A minibinder against an archaeal HypC/HybG/HupF family hydrogenase formation chaperone

The starting design is a helical minibinder of 94 residues that rests mainly its third and fourth helices against the target, an archaeal hydrogenase formation chaperone of the HypC/HybG/HupF family. All structures and binding outcomes here are computed predictions, not measurements.

Target sequence: MCIAIPGKIIEIGADKKVATVDFGGVKQEVRLDLLGELDGDHIGNYVLVHVGYAIQLMTQQEAEETLKVFYEYADAMEKELRGKST

Starting design: SRRRIRRLRRAARRMLRENPGVGTARTLYDLIMEFLEKAEEAGEGSPLAPEVDEAIDNMIMTIETARDNSPRNKQIAWVLLMEHAEAHIALRSQ

Structure prediction before any mutation:
């Protein structure tokens, strides 16, 4: 599985190394090491998240487009796994 | 570290129990248990690596924040968990 998921920054840690990212109610602590320095001005911005790392800043429009693709993938995966379970 | 492993094991069991008939939840449960087995193996006589502790904490947070979420948001949680578990299993298999 190899998909990155967009989420909204809702909090940035005091050391600016970690953010809390909200994926529509599901939350993850996300490392910012791969991006340039972020601060409180970036709260509300979107980031693409892969395995606990923010890898790219995104506009809201980019995040919405990416989520559409993600949901198609997730639906297909769930159908495949449901067909394998008893 | 043992405390973290115990917490994630408990959270994963609850996830499976609360999502009957969801194939993704079963797959995730199996992956998380494999990850924890490998983490216990590596931590024998020494502390776990910080990135393993961080991964455990993140998996717990993802499971806990997904519990009272819509089916659509739970799909996000399941993908996040699968990627975390798969990535950390791959690293420890080397």
């Amino acid at each position: 599985m190899c998909i990155a998921i967009p989420g909204k920054i809702i909090e940035i840690g005091a050391d600016k190394k970690v953010a809390t990212v909200d994926f529509g109610g599901v939350k993850q602590e996300v490392r910012l090491d791969l991006l340039g320095e972020l601060d409180g001005d970036h709260i509300g911005n979107y980031v693409l998240v892969h395995v606990g790392y923010a890898i790219q800043l995104m506009t809201q429009q980019e995040a919405e487009e990416t989520l559409k693709v993600f949901y198609e993938y997730a639906d297909a995966m769930e159908k495949e796994l449901r067909g394998k379970s008893t | 570290s043992r405390r973290r492993i115990r917490r994630l094991r408990r959270a994963a069991r609850r996830m499976l129990r609360e999502n009957p008939g969801v194939g993704t939840a079963r797959t995730l449960y199996d992956l998380i248990m494999e990850f924890l087995e490998k983490a216990e193996e590596a931590g024998e006589g020494s502390p776990l690596a910080p990135e393993v502790d961080e991964a455990i904490d993140n998996m717990i947070m993802t499971i806990e924040t997904a519990r009272d979420n819509s089916p659509r948001n739970k799909q996000i949680a399941w993908v996040l968990l699968m990627e975390h578990a798969e990535a950390h299993i791959a690293l420890r298999s080397q």

Binder helix 4 lays Ile76, Val79 and Leu80 into a hydrophobic patch formed by target Ile5, Phe23, Phe70 and Tyr71. On one side, binder Arg72 makes a salt bridge with target Asp75; on the other, binder Glu83 hydrogen-bonds to the backbone of target Ile3. Helix 3 follows the target strand from Val26 to Glu29, and helix 2 touches target Leu81. Every mutation below is in the binder.

Design 1. With threonine 24 to leucine, threonine 62 to isoleucine and valine 79 to alanine, the binder is predicted to grip the target far better than the starting design does. Leu24 still lies against target Leu81, now with a more hydrophobic side chain, and its backbone gains a hydrogen bond to target Glu78. Ile62 gives up threonine's hydrogen bond to target Gln28 and only grazes the strand, while Ala79 keeps target Phe70 but no longer reaches Ile5. Elsewhere, binder Ile76 and Leu80 gain hydrophobic contacts, and binder Glu54 loses its salt bridge to target Arg31. Better nonpolar packing may outweigh the polar losses, but no single mutation can take the credit. All three carry forward as the running best.

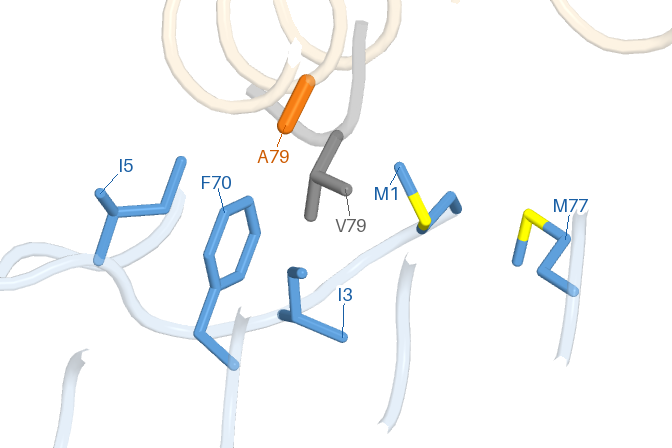
Valine 79 to alanine near target Ile5, Phe70 and Met77, with the old side chain gray, the new one orange and target residues blue. Here and below, any dashes link polar atoms that lie close in one sampled model; the text goes by what most predictions agree on, which may be fewer bonds.

Design 2. Against the running best, arginine 92 to leucine likely loses on binding, and by a wide margin. Arg92, near the end of helix 4, has no steady contact with the target, yet the variant cannot be placed reliably on it. The contacts do not explain this, and the mutation is dropped.

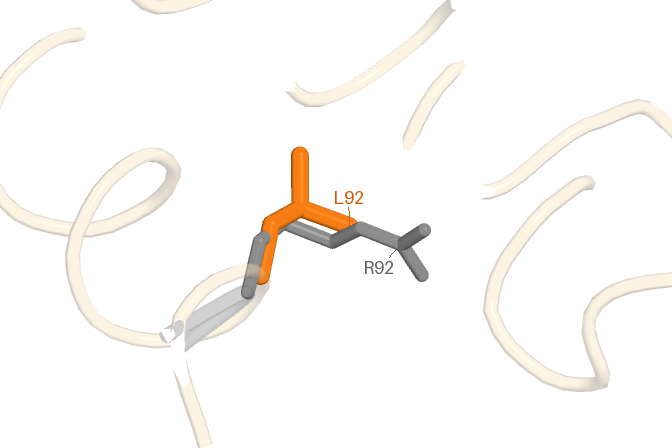
Arginine 92 to leucine, overlaid on the earlier pose, with no target residue close enough to draw.

Design 3. Following isoleucine 76 to glutamate, predicted binding is sharply reduced. Ile76 nestles among target Phe23, Leu67, Phe70 and Tyr71, and with glutamate there is no convincing bound arrangement. Burying a carboxylate among these largely nonpolar side chains probably strips it of water with little in return. Isoleucine stays.

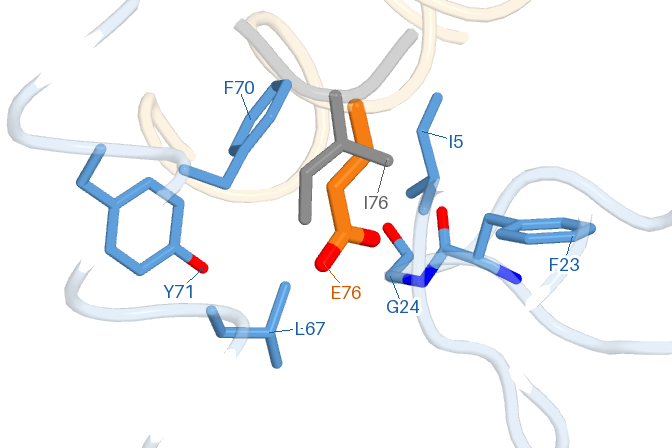
Isoleucine 76 to glutamate, overlaid on the earlier pose, among target Phe23, Leu67, Phe70 and Tyr71.

Design 4. For glycine 23 to lysine, methionine 82 to tryptophan and glutamate 83 to tyrosine, the computed verdict is strongly detrimental. In the running best, binder Gly23 makes a backbone hydrogen bond to target Glu78, Met82 leans on target Met1, and Glu83 brushes the target's N-terminus. The variant has no well-defined position on the target. Two large rings may crowd that terminus, though their effect cannot be separated from the lysine's. None is kept.

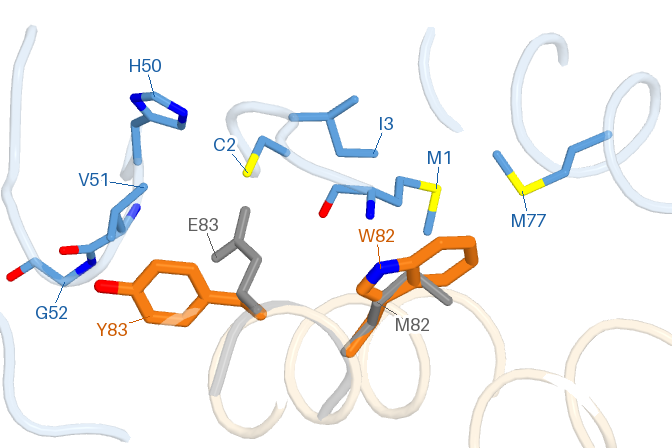
Glutamate 83 to tyrosine and methionine 82 to tryptophan, overlaid on the earlier pose, near target Met1, Ile3, His50 and Met77.

Design 5. The model suggests that asparagine 73 to proline severely hinders recognition of the target. Asn73, early in helix 4, touches target Gly24 and hydrogen-bonds to its backbone. Proline cannot donate that bond, which may matter in this version of the binder, but the modelled complex is too uncertain to show a cause. The running best is unchanged.

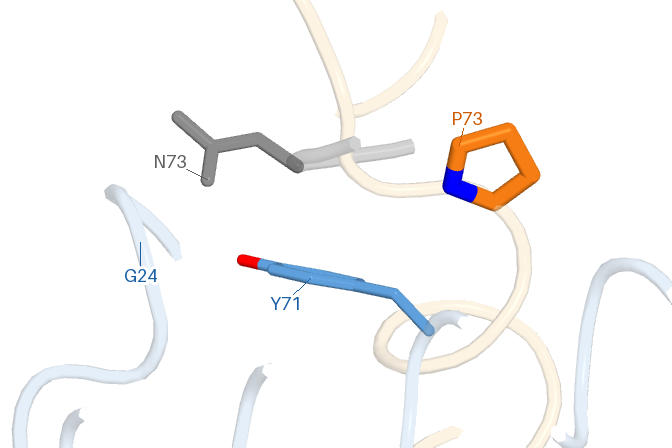
Asparagine 73 to proline, overlaid on the earlier pose, beside target Gly24 and Tyr71.

Design 6. Leucine 28 to alanine is expected to improve binding. Neither side chain at this helix 2 position makes steady contact with the target, so the effect is presumably indirect, perhaps through how the binder's helices settle together. Binder Leu24 now reaches target Ala74, Glu54 recovers its salt bridge with target Arg31, and Asn58 moves its hydrogen bond from target Gln28 to the Glu29 backbone. In exchange, binder Ile76 and Leu80 let go of target Leu67 and Val26, respectively. Ala28 joins the running best.

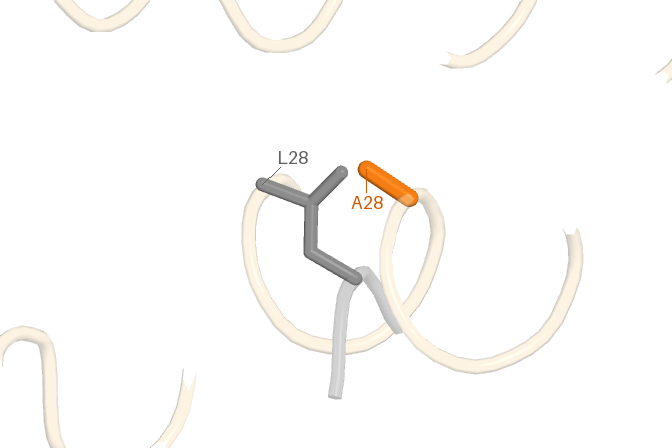
Leucine 28 to alanine, with no target residue near enough to appear.

Design 7. With glycine 23 to alanine, the binder is predicted to grip the target about the same. The backbone hydrogen bond to target Glu78 survives, and the new methyl group touches target Leu81. There seems to be room for a small side chain here but little to gain from it, so glycine remains.

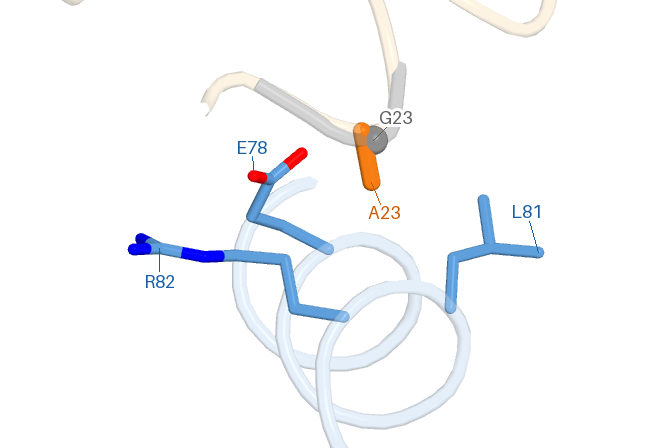
Glycine 23 to alanine beside target Glu78, Leu81 and Arg82.

Design 8. Against the running best, the combination of alanine 66 to glycine, asparagine 73 to tyrosine and glutamate 83 to arginine likely loses heavily on binding. Beforehand, Ala66 grazes target Val26, Asn73 bonds to target Gly24, and Glu83 hydrogen-bonds to target His50 and the Ile3 backbone. Afterwards no dependable complex emerges. Glycine could loosen helix 3, tyrosine could crowd the target loop, and arginine cannot accept hydrogen bonds as glutamate does. Any of these may contribute, and all three mutations are discarded.

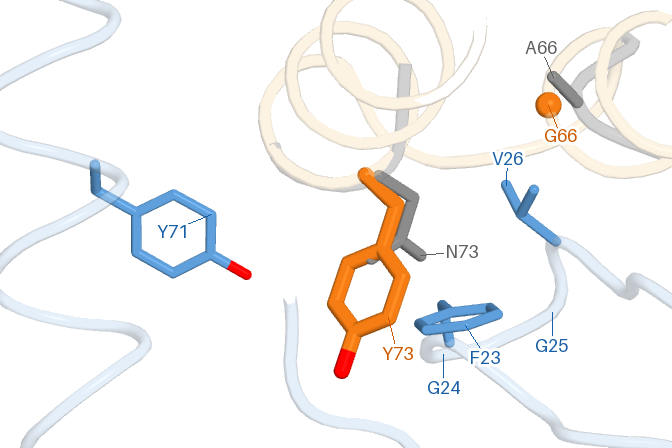
Asparagine 73 to tyrosine and alanine 66 to glycine, overlaid on the earlier pose, near target Gly24, Val26 and Tyr71.

Design 9. Following arginine 72 to isoleucine, modelled binding is greatly reduced. Arginine does two jobs, lying against target Tyr71 and pairing its charge with target Asp75, and isoleucine manages only the first. Contacts also slip farther away: binder Leu24 leaves target Leu81, Met61 leaves target Lys27, and Asn58 loses its bond to target Glu29. The salt bridge probably helps seat the whole binder, and Arg72 is retained.

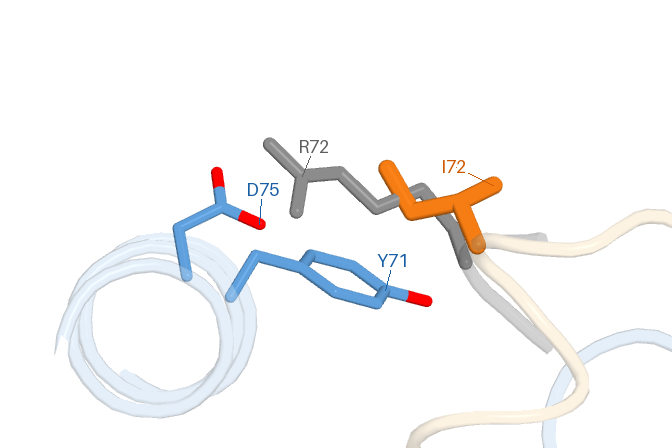
Arginine 72 to isoleucine next to target Tyr71 and Asp75.

Design 10. For asparagine 73 to proline, now in a binder carrying Ala28, the computed verdict is beneficial. Pro73 rests on target Gly24 without the hydrogen bond, and binder Ile76 extends its contacts to target Ile5 and Leu67. Proline is often comfortable in a helix's first turn and may help position this one. The same mutation fares far worse in design 5, and only binder residue 28 differs, so its value apparently depends on how the rest of the binder sits. Pro73 carries forward.

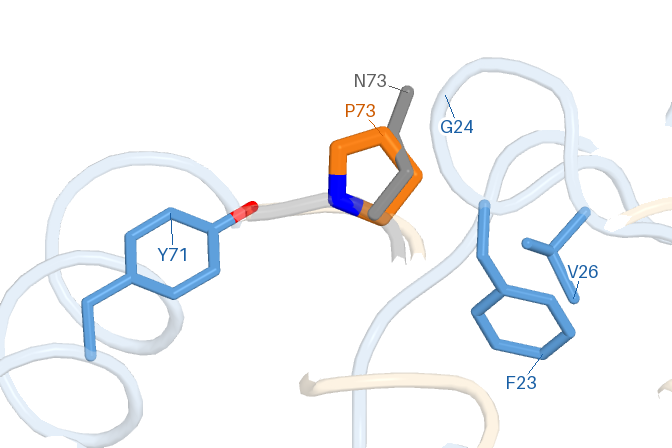
Asparagine 73 to proline near target Phe23, Gly24, Val26 and Tyr71.

Design 11. The model suggests that alanine 79 to valine has little effect on recognition of the target. Restoring the starting residue adds target Ile5 to the existing contact with Phe70, but binder Ile76 loses target Leu67. One hydrophobic contact may simply be traded for another. The running best keeps alanine.

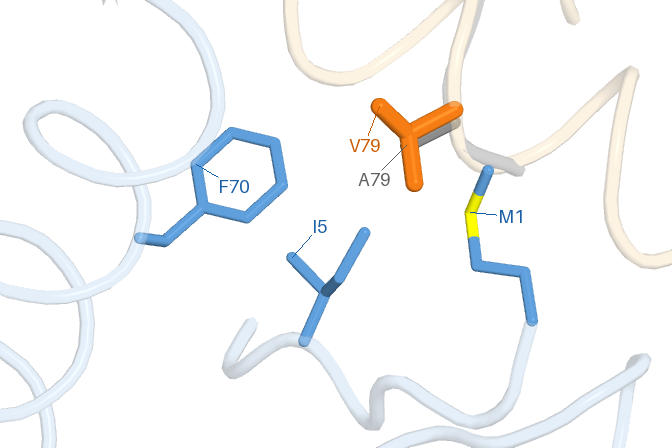
Alanine 79 to valine facing target Met1, Ile5 and Phe70.

Design 12. Asparagine 58 to isoleucine is expected to leave binding much as it is. Isoleucine still lies against target Gln28 but cannot make asparagine's hydrogen bond to the target Glu29 backbone. Binder Glu54 also loses its salt bridge to target Arg31 and sits near the like charge of Glu29. That these changes cost so little suggests this polar end of helix 3 carries little of the load. Asn58 stays.

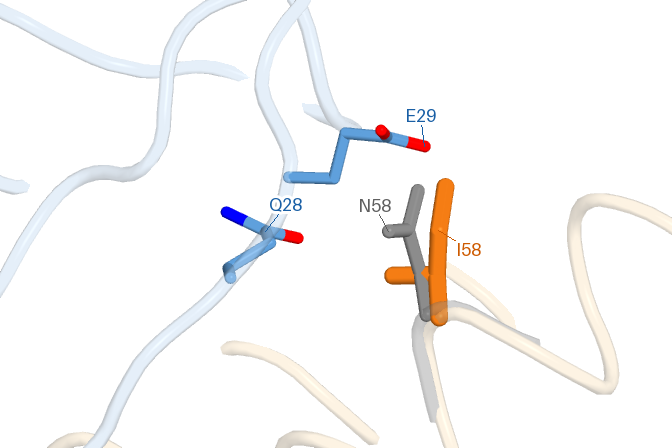
Asparagine 58 to isoleucine alongside target Gln28 and Glu29.

Design 13. With asparagine 69 to histidine, isoleucine 76 to valine and leucine 80 to proline, the binder is predicted to grip the target far worse. Asn69 touches target Gly25 from a loop, while Ile76 and Leu80 cover the hydrophobic patch, both reaching target Ile5 and Phe23. The variant finds no trustworthy placement. Proline in the middle of helix 4 is a natural suspect because it interrupts the helix's hydrogen bonds, but the shorter valine or the histidine could also matter. None carries forward.

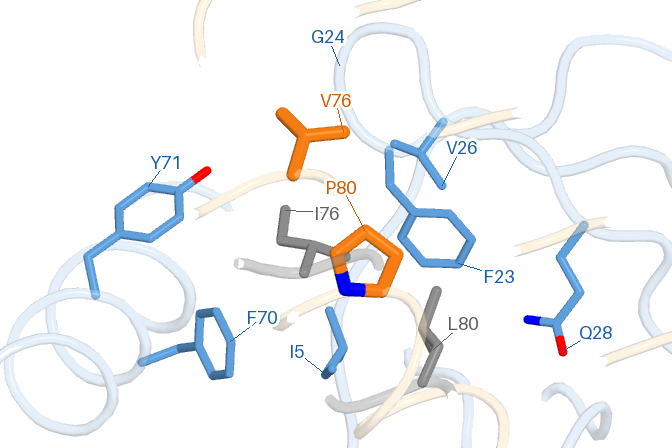
Isoleucine 76 to valine and leucine 80 to proline, overlaid on the earlier pose, near target Ile5, Phe23, Phe70 and Tyr71.

Design 14. Against the running best, alanine 79 to valine together with arginine 92 to leucine likely wins on binding. Val79 again adds target Ile5 while binder Ile76 loses target Leu67, and position 92 has no steady target contact before or after. Since valine alone ties in design 11, the gain appears to need Leu92, by itself or with Val79. The contacts explain neither this nor why the same leucine does so poorly in the earlier background of design 2. Both mutations are kept.

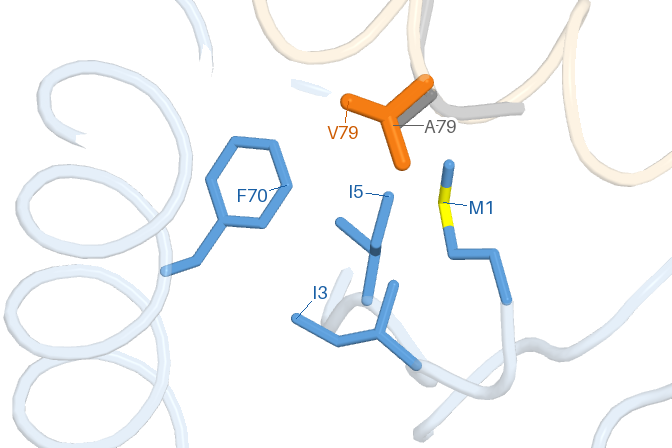
Alanine 79 to valine near target Met1, Ile3, Ile5 and Phe70.

Design 15. Following glutamate 83 to glutamine, predicted binding is essentially unaltered. Glutamine keeps the hydrogen bond to the backbone of target Ile3, though it no longer packs against that residue. This suggests that hydrogen bonding matters more here than negative charge. Glu83 remains.

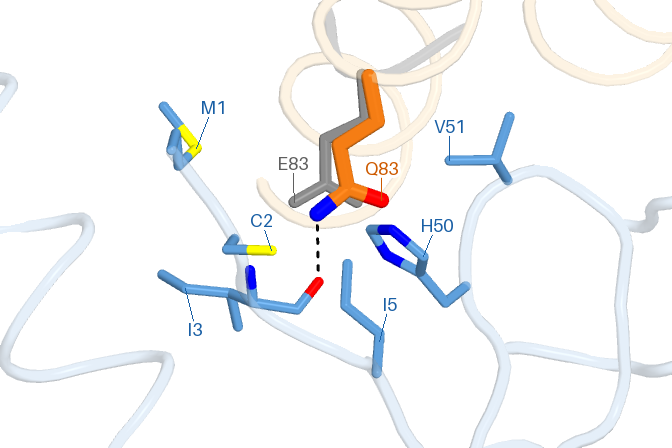
Glutamate 83 to glutamine near target Met1, Cys2, Ile3 and His50.

Design 16. For arginine 72 to alanine, glutamate 83 to leucine and histidine 88 to aspartate, the computed verdict is strongly detrimental. Ala72 still touches target Tyr71 and Leu83 still touches target Ile3, but the salt bridge to target Asp75 and the hydrogen bond to the Ile3 backbone are gone. Asp88 loses histidine's glancing contact with target Val51. The missing salt bridge echoes design 9, although the three effects cannot be separated here. The running best stands.

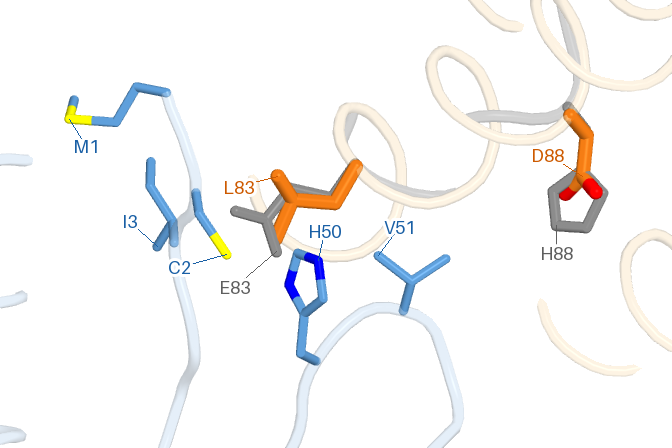
Glutamate 83 to leucine and histidine 88 to aspartate near target Ile3, His50 and Val51.

The overall best is design 14, which has a confidently modelled interface and is predicted to bind far better than the start. It differs from the start by binder Leu24, Ala28, Ile62, Pro73 and Leu92, with position 79 back at valine.

Final design: SRRRIRRLRRAARRMLRENPGVGLARTAYDLIMEFLEKAEEAGEGSPLAPEVDEAIDNMIMIIETARDNSPRPKQIAWVLLMEHAEAHIALLSQ

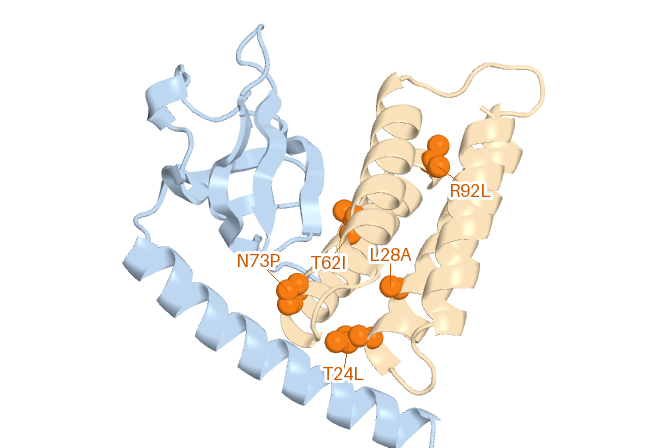
The final complex, with the target pale blue, the binder pale orange and side chains that differ from the start as orange spheres.

The predictions favor an unbroken helix 4 that covers target Ile5, Phe23, Phe70 and Tyr71 with hydrophobic side chains, notably binder Ile76 and Leu80, with either alanine or valine at 79. Polar anchors flank this core: arginine at binder 72 for target Asp75, and glutamate or glutamine at binder 83 for the target Ile3 backbone. In the best design, binder Leu24 also lies against target Ala74, Met77 and Leu81, while binder Met61, Ile62 and Thr65 follow the target strand. Binder position 58 tolerates isoleucine, and 23 tolerates alanine.

The predictions disfavor a negative charge at binder 76 and loss of the arginine at 72. Proline at binder 80 and bulky or nonpolar replacements at 83 also look risky, though they appear only alongside other mutations. Binder Ala28 is favored without steady target contact, and Pro73 and Leu92 are favored only in some backgrounds, so each is best judged within the sequence that will carry it.